Researcher: The target is a hemerythrin-like domain-containing protein from Gammaproteobacteria.

Target sequence: MSNDNNADKVNLTQDIFSALIGNHEIQRALCDKLKKTEGAAQRKAVYEALKLELKAHAAAEERHLYVPVMQHDDGLDLSRHAITEHHEMDEMMETLDDGCIGQEKWDSTCADLIHKVRHHLKEEENKFFKEAKKILDTDLQQRLGSLYQVEYAEFKQAHADD

Starting minibinder sequence: GKEKYRREIYSDLEEAYKKFPGINLKEFQDIADEFVDKAEDEEDLIVFLRVVKNNAPNAKSEADLDQLGEFLKILLKKL

Modelled complex:
Amino acid sequence: MSNDNNADKVNLTQDIFSALIGNHEIQRALCDKLKKTEGAAQRKAVYEALKLELKAHAAAEERHLYVPVMQHDDGLDLSRHAITEHHEMDEMMETLDDGCIGQEKWDSTCADLIHKVRHHLKEEENKFFKEAKKILDTDLQQRLGSLYQVEYAEFKQAHADD
Amino acid sequence: GKEKYRREIYSDLEEAYKKFPGINLKEFQDIADEFVDKAEDEEDLIVFLRVVKNNAPNAKSEADLDQLGEFLKILLKKL
Repeated sequence: MSNDNNADKVNLTQDIFSALIGNHEIQRALCDKLKKTEGAAQRKAVYEALKLELKAHAAAEERHLYVPVMQHDDGLDLSRHAITEHHEMDEMMETLDDGCIGQEKWDSTCADLIHKVRHHLKEEENKFFKEAKKILDTDLQQRLGSLYQVEYAEFKQAHADD
Repeated sequence: GKEKYRREIYSDLEEAYKKFPGINLKEFQDIADEFVDKAEDEEDLIVFLRVVKNNAPNAKSEADLDQLGEFLKILLKKL
């Protein structure tokens, strides 16, 4: 079961929550790697890999989890909060992408991004996903999983420089 | 202010219209205007903006945009 490129693998039988948690582990691994990587160029390269994962994940998650959950009154506040956190991450990434900031600002913003990502993933797994499982029926969770995985894979394929 | 959000929402809707000129752009813009005018905090604006940003420019059909329109009406109603 060895895979050379996990971005091309789509598991259409996986529900949305299992698929999201799998991608969360990729993000955690990249955050760990970024935290441990030394050298401006090397850190930037790991950041670019993290950015791709964050963007592919966030867009597909908003379409296939947050929007469906937000249509229910008891999911509205949770989904609004999660979307706001994605927006904050995007603002941090815009700062990191700005060629005019100095290395000190880049490093501090990078640390803030890592902290925000970890906080967001933990809050989702401990709170949001548990409530969303109560809101979405099992068949819908399965269909959303398939839609999420296709869209996530398409985004990564479209933005791969390989 | 609010005008930055309105411009960005309009930009995303116009991008979708360029791809699917059969949609009623004016209707989308009227919904957006009412939402922006009625929104009382930035969180409301951010949510609306990101829903539009993630669903309008990357729509693959007019049916996708029709669904977006119905959902935006729901967001407006829940303000």

Modeller: Every structure and binding outcome discussed here is a computational prediction, not a measurement.

Researcher: What do R50Q and N54E do to the starting binder?

Modeller: They are expected to hurt, so the start remains the running best. Binder R50 forms salt bridges with target E62 and D90 and lies against I83, H86 and H87, while binder N54, also on helix 3, hydrogen-bonds to target E62. The variant cannot be placed reliably, but removing a positive charge and adding a negative one plausibly suits this acidic patch poorly.

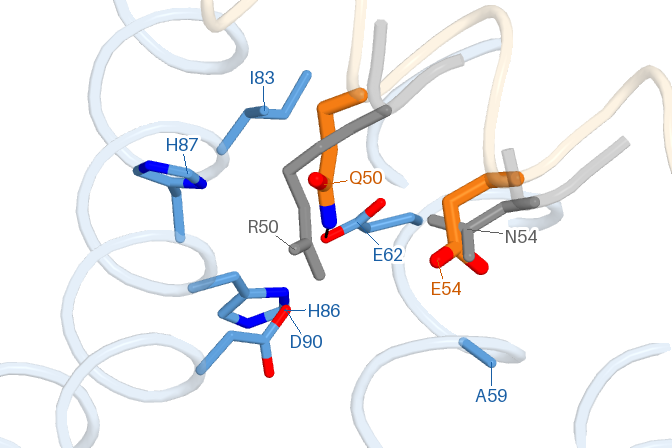
R50Q and N54E near target E62, H87 and D90, with old side chains gray, new ones orange and target residues blue. Each close-up shows one of several predicted models, with close polar atoms joined by dashes; the discussion ignores those that don't recur across predictions.

Researcher: What about E43K with D64E?

Modeller: This design ranks higher and becomes the running best. On helix 3, binder residue 43 trades a hydrogen bond to target T84 for packing against it, and binder N54 gains a backbone hydrogen bond with target R63. Residue 64, on binder helix 4, has no steady partner before or after. Neither substitution can be credited separately.

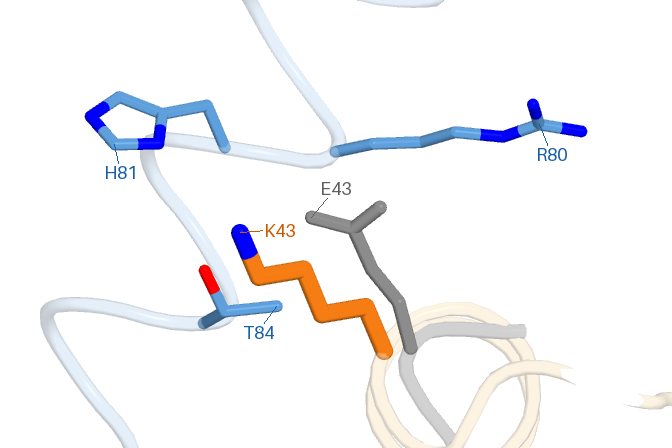
E43K beside target R80, H81 and T84.

Researcher: And adding I46Y and F71L?

Modeller: The ranking hardly moves, so neither is kept. Binder Y46, on helix 3, stays against target H87, exchanges T84 for I83 and hydrogen-bonds to D90, but binder R50 loses its packing with target H86 and H87. On helix 4, binder L71 keeps target M70 and Q71 while losing V67. The gains and losses may cancel.

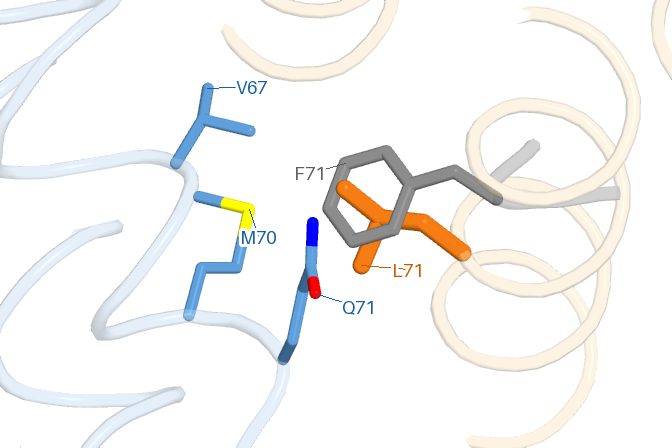
F71L with target V67, M70 and Q71.

Researcher: How does K43I compare with the running best?

Modeller: It ranks about level, and K43 stays. The binder's lysine rests against target T84, whereas isoleucine leans on target R80. A positive charge therefore seems unnecessary at this position.

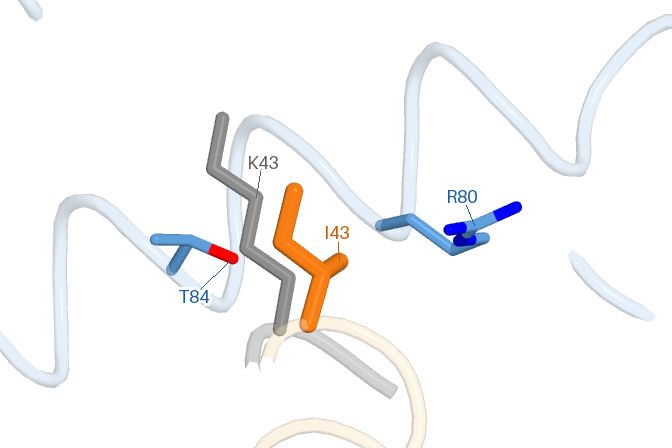
K43I near target R80 and T84.

Researcher: What happens with V47F and L75V?

Modeller: The calculation strongly disfavors the pair, which is dropped. Binder V47, on helix 3, sits among target M70, R80 and I83, and phenylalanine keeps those neighbors while adding L76. On helix 4, shortening binder L75 removes its contact with target M70. The ring may be too bulky, or the lost nonpolar packing may be costly; this design cannot separate the two.

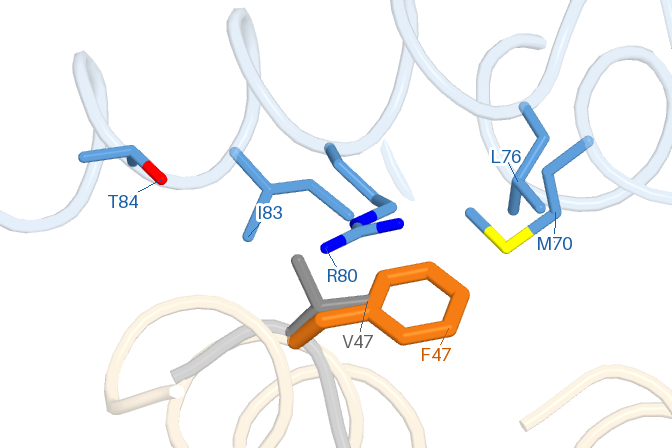
V47F among target M70, L76, R80 and I83.

Researcher: How about R50E together with N54D?

Modeller: The predicted effect is negative, leaving the running best unchanged. Binder E50 still touches target I83 and hydrogen-bonds to H87, but it puts a negative charge beside E62 and D90, where arginine makes salt bridges. Binder D54 also faces target E62 with like charge and loses the asparagine's hydrogen bonds. Repulsion between carboxylates is the likely cost.

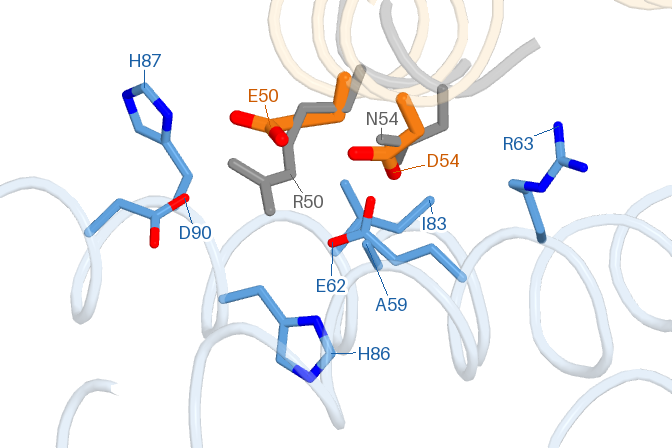
R50E and N54D near target E62, R63, H87 and D90.

Researcher: What is predicted for R50L with L75V?

Modeller: That design is expected to be a much weaker binder and is set aside. No dependable bound arrangement emerges, so only the old contacts offer clues. Leucine cannot reproduce the salt bridges from binder R50 to target E62 and D90, and valine may fall short of target M70, which binder L75 reaches.

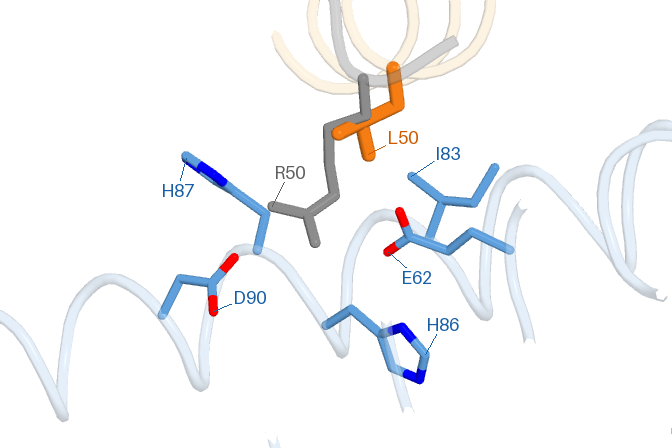
R50L with target E62, I83, H86, H87 and D90.

Researcher: And F71L by itself?

Modeller: It is favored by the calculation and joins the running best. Binder L71 nestles against target V67 and M70, without the ring's contact with Q71. Target M70 now meets binder V51 instead of V47, and binder N55 loses its hydrogen bond to target R63. The smaller side chain may let the helices settle better around this nonpolar patch. The result also suggests that I46Y offsets the benefit in the earlier pairing.

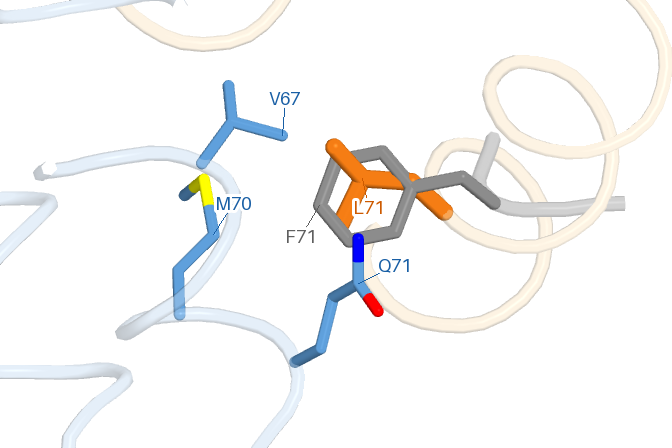
F71L beside target V67, M70 and Q71.

Researcher: What does R50P do?

Modeller: It ranks far lower, so R50 is retained. The prediction offers no trustworthy placement for this binder. Proline removes the charge that pairs with target E62 and D90, and because it lacks a backbone amide hydrogen, it probably disturbs binder helix 3 as well.

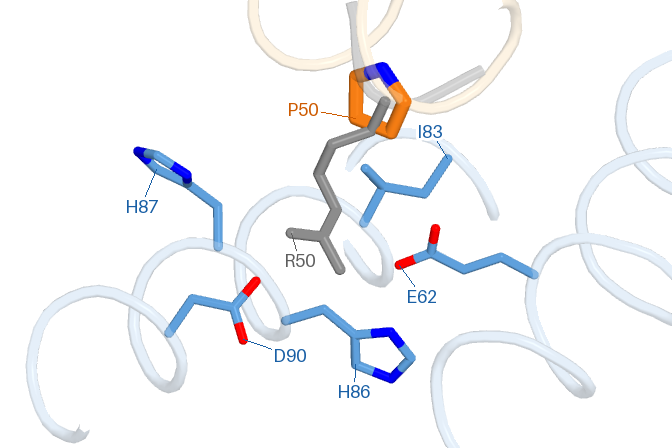
R50P near target E62, H86, H87 and D90.

Researcher: Suppose V47S is combined with R50A.

Modeller: The predicted effect is strongly negative, and neither carries forward. Binder S47 keeps target R80 but loses I83. Binder A50 only grazes target E62 and I83, with none of arginine's salt bridges. A salt bridge appears between binder E64 and target R63, but apparently cannot make up for the lost packing and charge pairing.

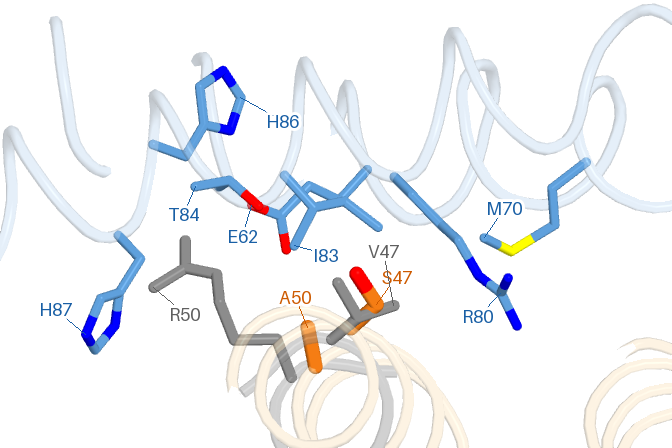
R50A and V47S with target E62, R80, I83 and H87.

Researcher: What about Y10H and D41E?

Modeller: The calculation is essentially indifferent, and the running best stands. Binder position 10 is on helix 1 and position 41 is in a loop. Neither engages the target steadily with either side chain, which fits the neutral result.

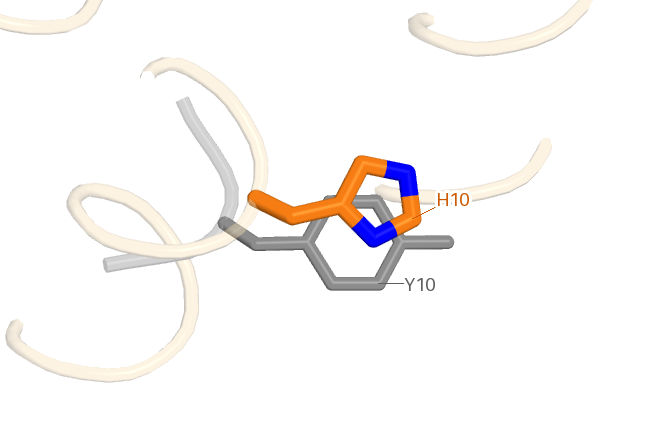
Y10H on the binder, with no target residue close enough to draw.

Researcher: How do N58K and I74K fare?

Modeller: They are expected to help, and both enter the running best. On helix 3, binder K58 preserves the packing against target R63, adds a backbone hydrogen bond with it and forms a salt bridge to target E151. On helix 4, binder I74 only brushes target Q71, whereas K74 hydrogen-bonds to its backbone. Binder N54 gives up its backbone hydrogen bond with target R63. Lysine's reach and charged tip plausibly suit these polar partners, though either substitution could supply the gain.

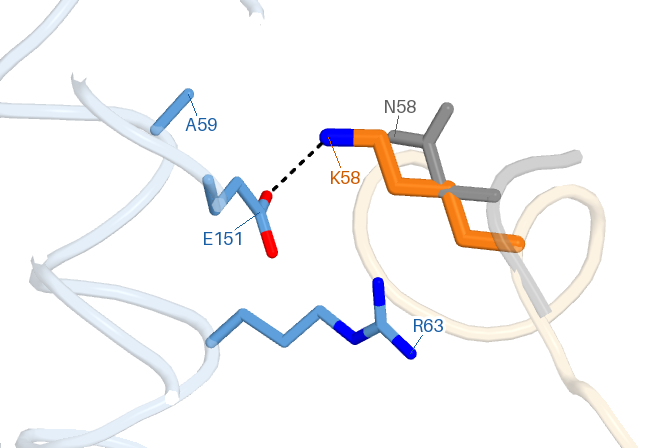
N58K near target A59, R63 and E151.

Researcher: What is the effect of E64W?

Modeller: It is expected to hurt badly, so E64 stays. In the running best, binder E64 forms a salt bridge with target R63. Tryptophan makes only glancing contact there, and binder K58 loses its backbone hydrogen bond with the same arginine. A bulky neutral ring seems a poor replacement for an acidic partner in this polar cluster.

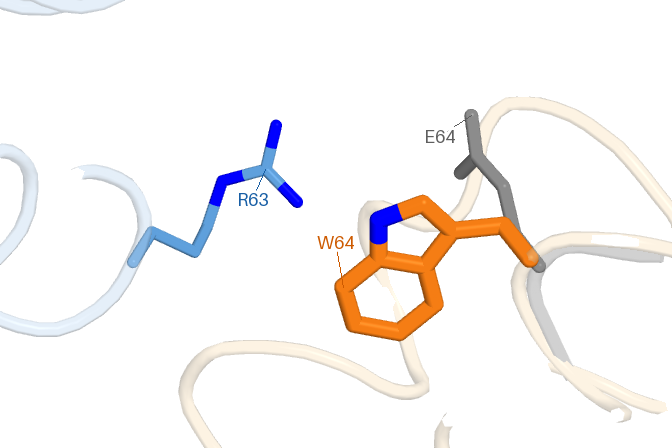
E64W beside target R63.

Researcher: And V47I with N55Q?

Modeller: Little change is predicted, and the pair is not adopted. Binder I47 keeps target R80 and I83 and adds T84. Binder Q55, on helix 3, rests on target V67, which asparagine scarcely reaches. Binder N54 regains its backbone hydrogen bond with target R63, while binder K74 loses its bond to target Q71. Isoleucine may be tolerated because, like valine, it branches next to the backbone.

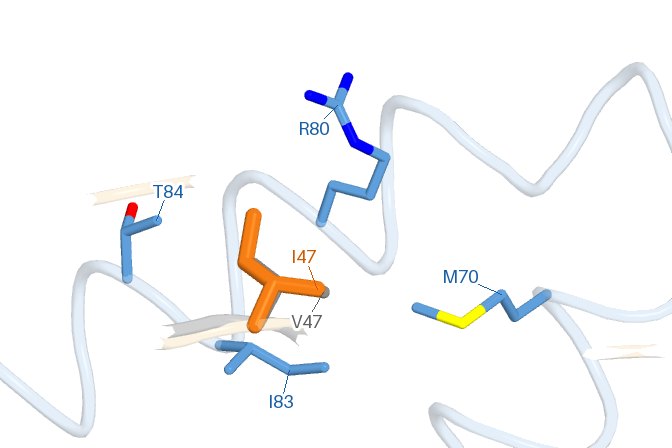
V47I among target M70, R80, I83 and T84.

Researcher: Where does D44S rank?

Modeller: About even with the running best, which keeps D44. That aspartate, on binder helix 3, forms a salt bridge with target R80, whereas serine finds no lasting partner. The bridge seems to contribute little, as can happen when water competes for charged groups.

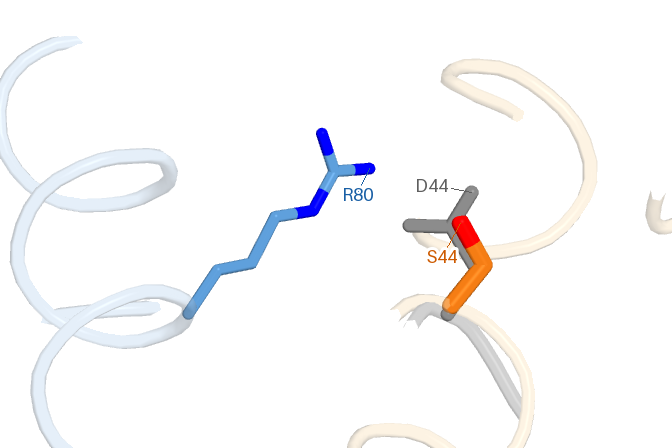
D44S beside target R80.

Researcher: What about D44G with V47L?

Modeller: This design is heavily disfavored and is discarded. Binder G44 loses the bridge to target R80, and binder L47 leaves target R80 and I83 for M70, which binder L71 no longer contacts. Given D44S, the missing bridge alone is an unlikely cause. Glycine may loosen the helix, leucine's different branching may upset the packing, or both.

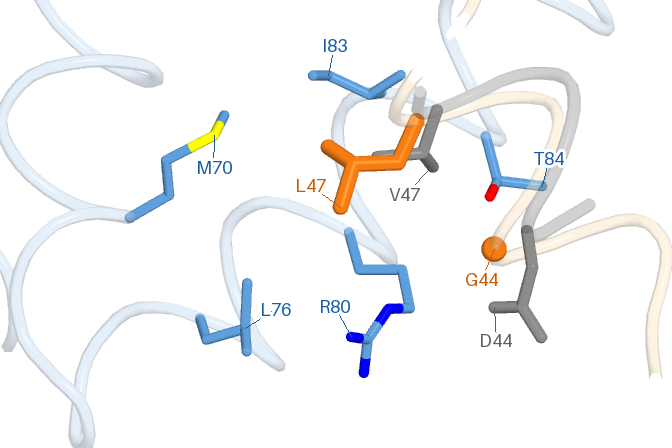
V47L and D44G near target M70, R80 and I83.

Researcher: What comes of F28L and L49A?

Modeller: The predicted effect is negligible, so the running best is unchanged. Binder residue 28, on helix 2, and residue 49, on helix 3, make no consistent target contact in either form. That fits the outcome, though it does not establish that the binder's fold would be equally stable.

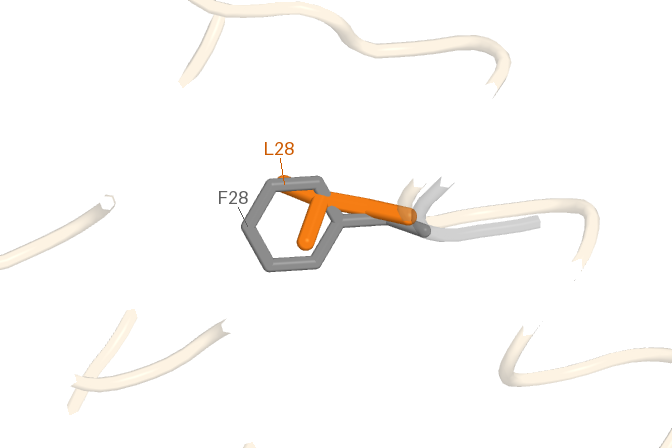
F28L on the binder, with no target residue near enough to show.

Researcher: And V47S paired with V51L?

Modeller: A much weaker binder is expected, and both valines stay. Binder S47 again holds target R80 but loses I83. On the same helix, binder V51 contacts target V67 and M70, whereas leucine shifts to M70 and I83. Binder K58 also loses its backbone hydrogen bond with target R63. Leucine's contact with I83 apparently does not restore the original fit, although the cost cannot be assigned to one substitution.

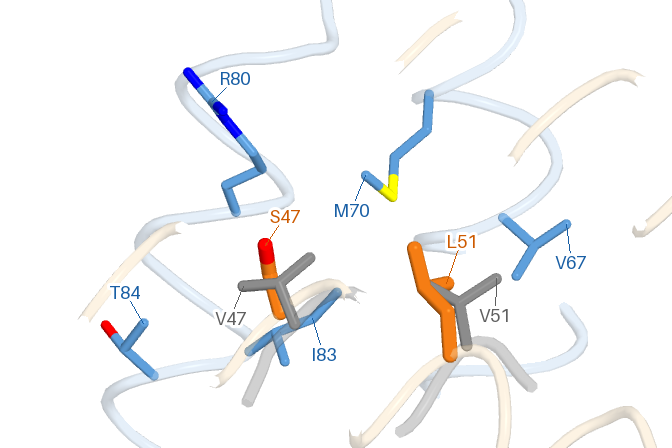
V51L and V47S with target V67, M70, R80 and I83.

Researcher: Which design is best overall?

Modeller: The one carrying E43K, N58K, D64E, F71L and I74K. It ranks far higher than the start, and its interface is predicted with confidence.

Its sequence is: GKEKYRREIYSDLEEAYKKFPGINLKEFQDIADEFVDKAEDEKDLIVFLRVVKNNAPKAKSEAELDQLGELLKKLLKKL

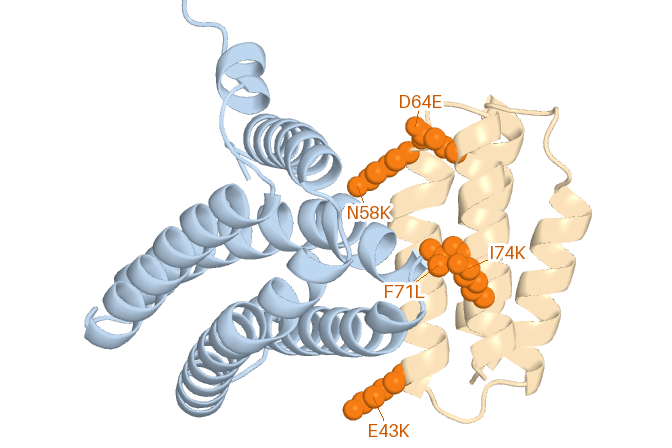
The whole final complex, with the target pale blue, the binder pale orange and side chains that differ from the start as orange spheres.

Researcher: What does this target want from a binder?

Modeller: The predictions favor an interface built on binder helices 3 and 4. Binder R50 pairs with target E62 and D90 while lying along I83, H86 and H87, and binder N54 offers target E62 a neutral hydrogen-bonding partner. Every design replacing that arginine ranks lower.

Against target V67, M70 and I83, they favor nonpolar side chains of moderate size: valine at binder position 47, with isoleucine apparently tolerated, valine at 51, and leucine at 71 and 75. Of these, only the preference at 71 is isolated by a single substitution.

Among the polar contacts, they favor glutamate at binder position 64 for target R63, and the lysines at 58 and 74, taken together, for target E151 and the Q71 backbone. Binder positions 43 and 44 appear more forgiving. The predictions argue against proline at 50, acidic residues at 50 and 54, and tryptophan at 64. On the evidence of paired substitutions, they also caution against glycine at 44, serine, leucine or phenylalanine at 47, leucine at 51 and valine at 75.